# Designing a minibinder against a Bacteroidales DUF4878 protein

A phenylalanine on a helical turn stands out beside a stretch of β-sheet in the target, a DUF4878 domain-containing protein from Bacteroidales. The starting binder, 85 residues long, lays its second and third helices across this site.

Target sequence: MANYATNIFHARTENKTDLDKIEAFLDDTFSEFTNRYGDSVDAEFSSRWVYPEEEIKKLVESLEDKDKVYIKILTYEFEDEYVSFRIFSQGEWKVKLVTE

Starting binder: SLEFFRRVMREFKNKIDKIHERKKELKGIEDEEERERRYRELMEEAKEVMAETAELLAEKIDELTEEEKEEILEQLKEGLKKLAQ

Predicted starting complex, target first:
Amino acid sequence: MANYATNIFHARTENKTDLDKIEAFLDDTFSEFTNRYGDSVDAEFSSRWVYPEEEIKKLVESLEDKDKVYIKILTYEFEDEYVSFRIFSQGEWKVKLVTE
Amino acid sequence: SLEFFRRVMREFKNKIDKIHERKKELKGIEDEEERERRYRELMEEAKEVMAETAELLAEKIDELTEEEKEEILEQLKEGLKKLAQ
Repeated sequence: MANYATNIFHARTENKTDLDKIEAFLDDTFSEFTNRYGDSVDAEFSSRWVYPEEEIKKLVESLEDKDKVYIKILTYEFEDEYVSFRIFSQGEWKVKLVTE
Repeated sequence: SLEFFRRVMREFKNKIDKIHERKKELKGIEDEEERERRYRELMEEAKEVMAETAELLAEKIDELTEEEKEEILEQLKEGLKKLAQ
């Protein structure tokens, strides 16, 4: 059976262009569910085995104003007891909590 | 603060323990469709607990030492282990 992790994604920015980019990227790349409201986008999606680092890196690199973007991603997979929790804020990854 | 963190993880553990106990009760259900339906509901509740816990931790996780962050990680892993059983 293919092993997929669940990702619970939240992003917020007052930069409308970046919010559009986030929504479009998630819809195009991952999303089984994307919800945009106000200055925020929530999404839930699967990734193979672990936190989808390369895809999220590409997303962040595409943003016009990284200093104003807040991103929170929880990734987990029960069978391998995997968890990853990452927070991007003020232009950098402030939090990285990973089981392996 | 450390007390905030401990309250968050205590609530996490309590909620996961309750879901785990309800999961064990499913083993007594002979109807496979009903058992699967209830299992999916429990896993949705578990997802909500994970998301709520991550949201609360996000407020203060930067204030913790690396050792305290590892303690949080171990408690999250213990919760995942229970949910996988």

That phenylalanine, target Phe78, meets binder Met43, Leu80, Leu83 and Ala84. The target's sheet offers nonpolar Leu74, Val83, Phe85 and Leu97, along with charged Glu44, Lys72, Glu81 and Lys94. Each trial edits the template, meaning the best binder so far. All structures and outcomes here are a model's predictions, not laboratory measurements.

1. M50W+E55W+D62Q+A84Y is predicted to bind worse than the starting design. Binder Met50 originally rests on target Leu74 and Tyr76, and Ala84 on target Phe78. The edited binder cannot be placed reliably, so its contacts are unknown. Three new aromatic side chains may crowd the interface.

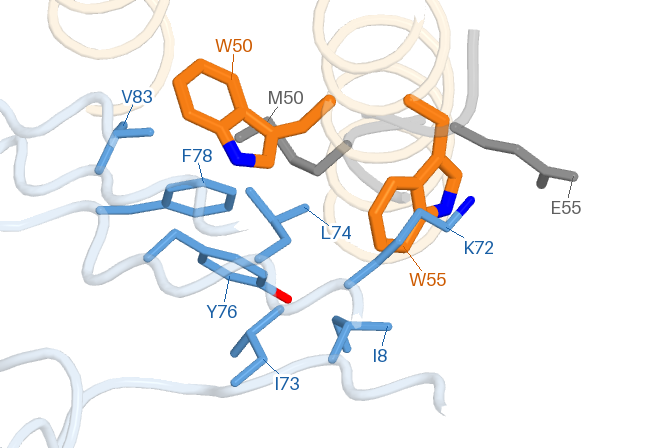
M50W+E55W near target Lys72, Leu74 and Tyr76, with old side chains gray, new ones orange and target residues blue. Only one of the repeated predictions is pictured each time, with dashes for its possible hydrogen bonds; only those that persist from model to model count as bonds in the text.

2. L80M+K81R is predicted to stabilize the complex and becomes the template. Flexible Met80 keeps leucine's contacts with target Phe78, Glu81 and Val83, exchanging Tyr76 for Tyr82. Arg81 forms a salt bridge with target Glu81, which lysine only leaned against, and binder Glu55 now pairs with target Lys72. Either packing or charge pairing could account for the gain.

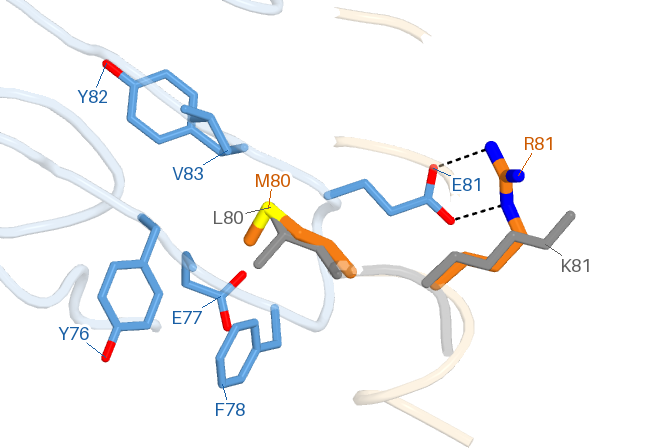
L80M+K81R beside target Phe78, Glu81, Tyr82 and Val83.

3. E55D+K77R is predicted to improve binding greatly, and both edits carry forward. Asp55 holds the salt bridge to target Lys72 with a shorter, less mobile side chain. Arg77 stays against target Thr99 and adds a bridge to target Glu81, plausibly because its broad guanidinium group reaches the carboxylate more readily than lysine does.

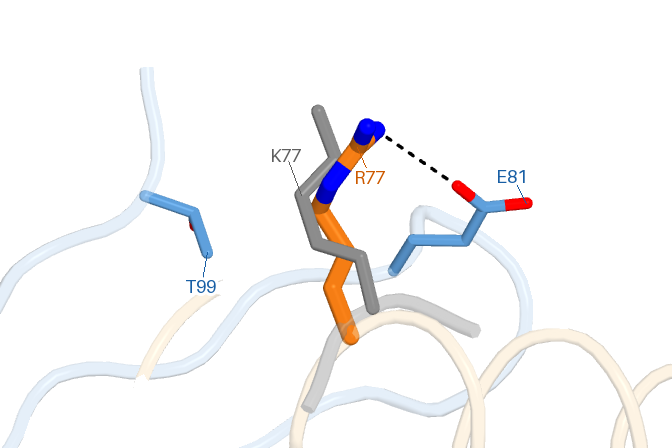
K77R with target Glu81 and Thr99.

4. M43I+R77K is predicted to destabilize the complex, so the template stands. Ile43 touches target Phe78 as methionine did, while Lys77 retains target Thr99 but loses the bridge to Glu81. This fits a useful role for arginine, though the branched isoleucine may also carry a cost.

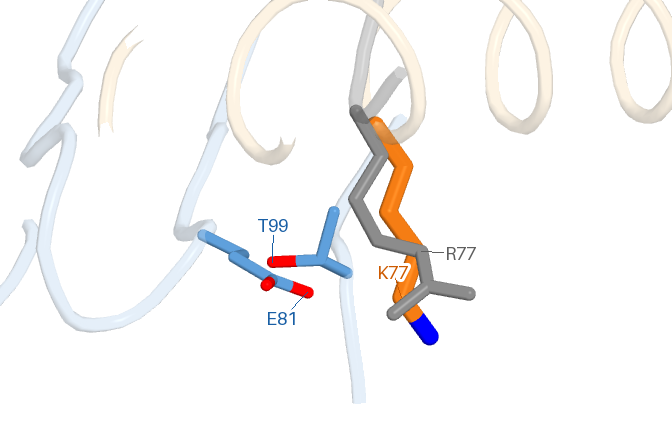
R77K with target Glu81 and Thr99.

5. A51I+A54F+I61V+Q75H is more likely to bind, by the model, and becomes the template. Ile51 offers target Ile8 a larger nonpolar partner, and Phe54 extends alanine's contacts with target Leu74 and Phe85 to Val83. Val61 keeps target Val95 but gives up Phe85 and Leu97, and position 75 makes no lasting contact either way. Fuller coverage of the hydrophobic sheet is a reasonable explanation, though no edit is isolated.

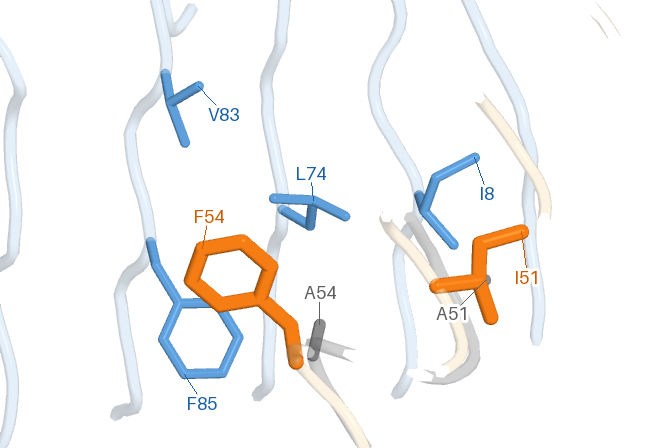
A51I+A54F among target Ile8, Leu74, Val83 and Phe85.

6. E11V+A84G leaves predicted binding about the same and is not kept. Binder position 11, in the first helix, does not engage the target. Ala84 lies against target Glu79 and Glu81, whereas glycine only grazes Phe78 and Glu79, suggesting that the methyl group contributes little.

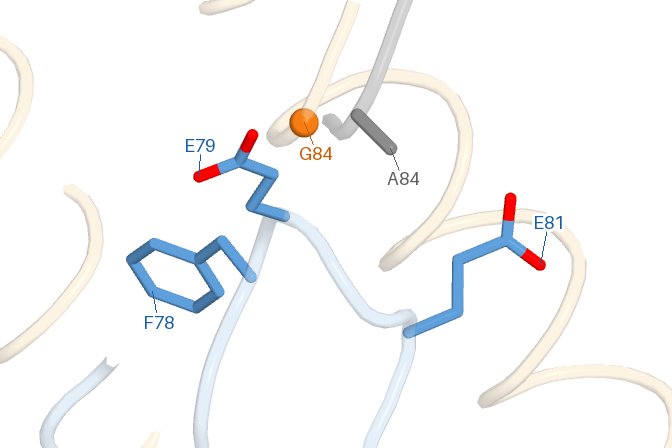
A84G near target Phe78, Glu79 and Glu81.

7. L73E+A84L is predicted to impair binding and is dropped. Binder Leu73 spans target Leu97, Val98 and Thr99, but glutamate retains only Leu97. Leu84 meets the same two target glutamates as alanine. Placing a charge on a largely nonpolar patch is a likely cost, although bulk at position 84 may contribute.

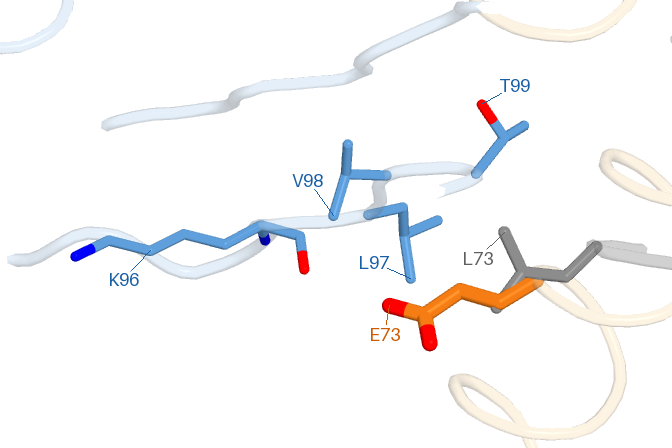
L73E beside target Leu97, Val98 and Thr99.

8. V61I+L76I makes little difference to predicted binding, and the template stays. Ile61 adds target Leu97 to its Val95 contact, and Ile76 settles on target Val83, where leucine only brushed Thr99. Meanwhile binder Met50 shifts from target Leu74 and Val83 to Tyr76, so gains and losses may cancel.

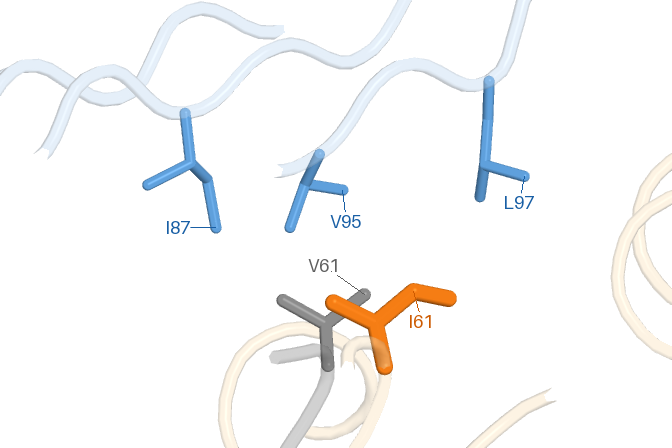
V61I with target Ile87, Val95 and Leu97.

9. K23L+F54Q+V61I+H75Q is predicted to bind about as well as the template and is set aside. Gln54 keeps target Leu74 and Phe85, trades Val83 for Lys72, and hydrogen-bonds to the backbone of target Ile73, perhaps compensating for the lost ring. Binder position 61 moves from target Val95 to Leu97, while positions 23 and 75 stay off the interface.

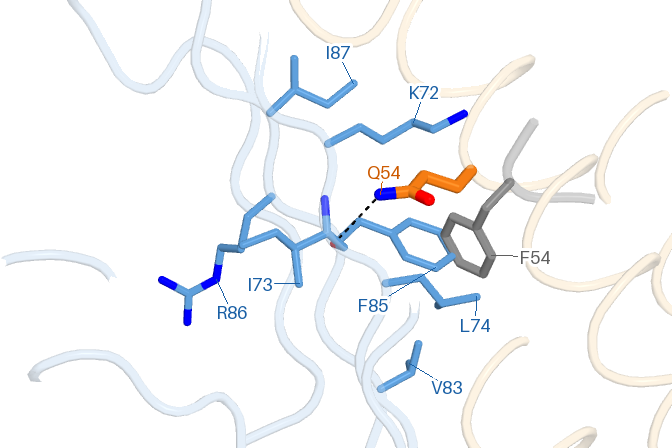
F54Q among target Lys72, Ile73, Leu74 and Phe85.

10. F4Y+A84G is predicted to bind better, giving a new template. Neither aromatic residue at position 4 holds a target contact, and Gly84 again gives up alanine's packing against target Glu79 and Glu81. Elsewhere, binder Phe54 leaves target Val83 for Lys72, Ile73 and Ile87. That shift also accompanies the loss in trial 7, so the contacts do not readily explain this gain.

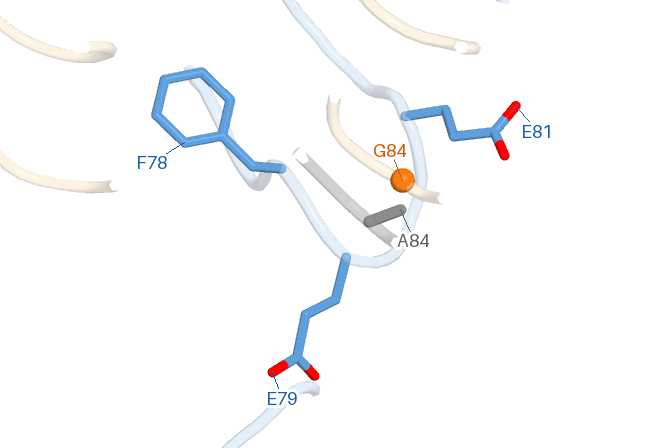
A84G beside target Phe78, Glu79 and Glu81.

11. E70Q+E74Q is less likely to bind, by the model, and is discarded. Neither position has a steady target partner before or after, yet binder Phe54 slips back from target Lys72, Ile73 and Ile87 to Val83. Removing two charges may affect the third helix, but the cause is unclear.

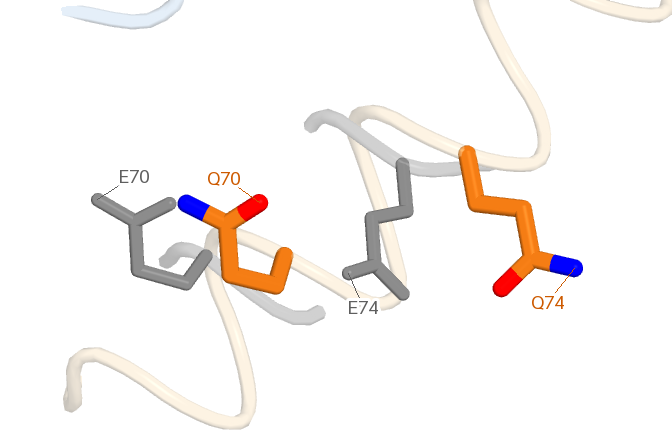
E70Q+E74Q, with no target residue near enough to draw.

12. F5V+L76I is predicted to destabilize the complex and is not adopted. In this template, binder Leu76 covers target Phe85 and Leu97, while isoleucine reaches only Val83. Branching near the backbone may fit less well here, and shrinking Phe5, which has no target partner, could loosen the binder's own fold.

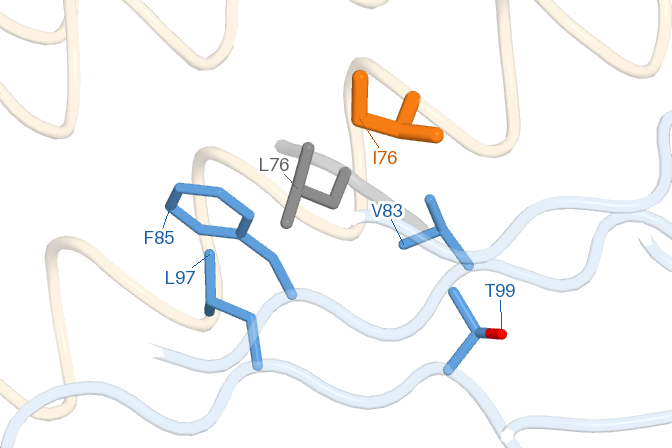
L76I among target Val83, Phe85 and Leu97.

13. Y39K+D62H is predicted to bind worse, leaving the template in place. Binder Asp62 forms a salt bridge with target Lys94, whereas histidine merely skims Lys94 and Val95. Lys39 loses tyrosine's faint contact with target Glu79. The broken charge pair is the more obvious suspect.

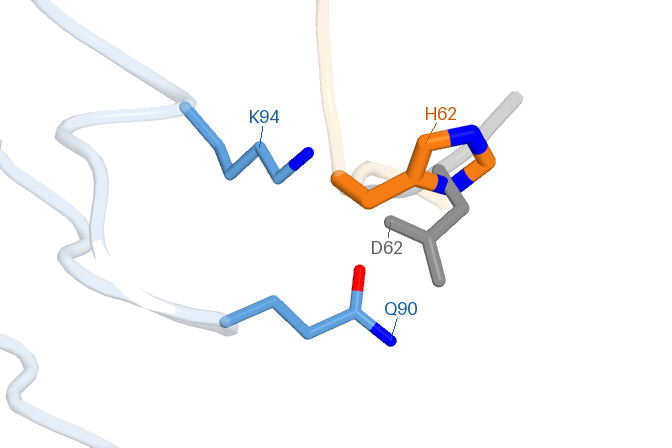
D62H near target Gln90 and Lys94.

14. F54M+L76I is predicted to impair binding severely and is rejected. Phe54 covers target Lys72, Ile73, Leu74, Phe85 and Ile87, but methionine meets only Val83 and Phe85. Ile76 loses target Phe85 and Leu97 and scarcely reaches Val83. Both helices loosen their hold on the sheet, which may explain the size of the drop.

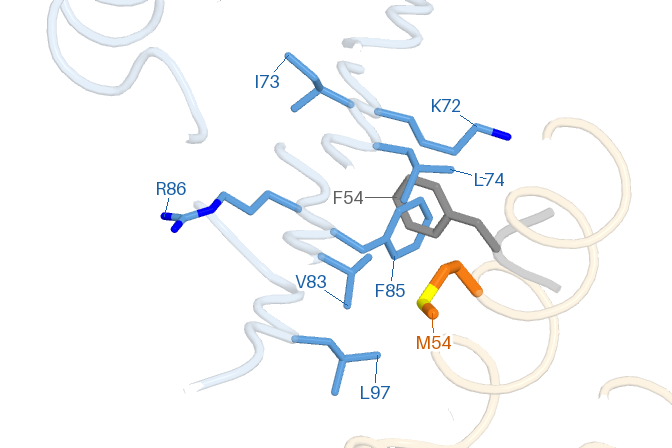
F54M among target Lys72, Leu74, Val83 and Phe85.

15. F54A+D55E lowers the modelled likelihood of binding, so the template holds. Alanine retains only target Leu74 and Phe85 from the ring's footprint. Glu55 loses aspartate's bridge to target Lys72, and binder Asp62 parts from target Lys94. Glutamate does make the Lys72 bridge in trial 2, so its length alone is unlikely to be the explanation.

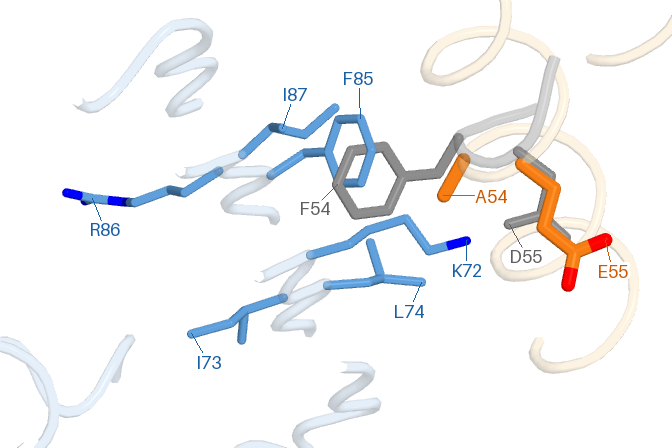
F54A+D55E with target Lys72, Leu74, Phe85 and Ile87.

16. I51K+A58Y is predicted to bind far worse and is not kept. Lys51 stays on target Ile8 and gains a bridge to Glu44. Tyr58 presses on target Tyr70, Lys72, Phe85 and Ile87, a patch alanine hardly reaches. However, binder Phe54 loses target Lys72 and Ile73, and binder Met50 loses target Leu74. The tyrosine may wedge the helix out of position, or lysine may be costly to bury.

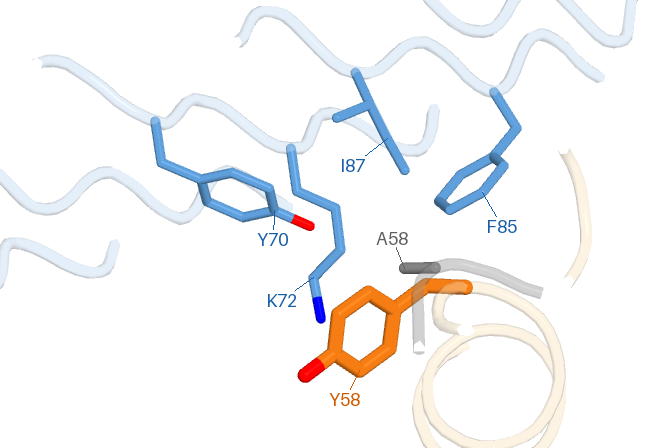
A58Y among target Tyr70, Lys72, Phe85 and Ile87.

The best design is the template from trial 10, which is predicted to bind far better than the start and has a confidently modelled interface. It carries F4Y+A51I+A54F+E55D+I61V+Q75H+K77R+L80M+K81R+A84G.

Final binder: SLEYFRRVMREFKNKIDKIHERKKELKGIEDEEERERRYRELMEEAKEVMIETFDLLAEKVDELTEEEKEEILEHLREGMRKLGQ

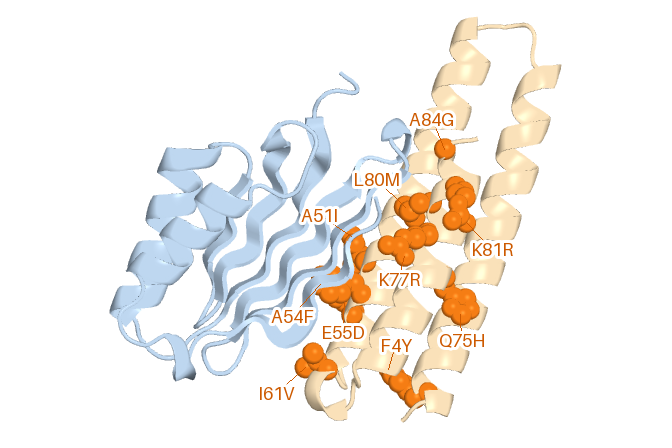
The final complex, with the target pale blue, the binder pale orange and side chains that differ from the start as orange spheres.

The predictions favor a nonpolar binder face bordered by matched charges, although edits made in groups leave individual roles inferred. Binder Met43, Ala46, Met50, Met80 and Leu83 surround target Phe78, while binder Ile51, Phe54, Leu57, Leu73 and Leu76 cover the sheet. Position 54 suits an aromatic ring, with hydrogen-bonding glutamine a possible alternative. At the edges, binder Lys47, Asp55 and Asp62 pair with target Glu44, Lys72 and Lys94, respectively. Arginines at binder positions 77 and 81 accompany predicted gains, though their bridges to target Glu81 do not persist in the final model.

The predictions also favor keeping binder positions 58 and 84 small, position 76 as leucine, and positions 70 and 74 acidic. They argue against charge at positions 51 and 73, alanine or methionine at 54, and added bulk that gains contacts at the expense of the existing packing.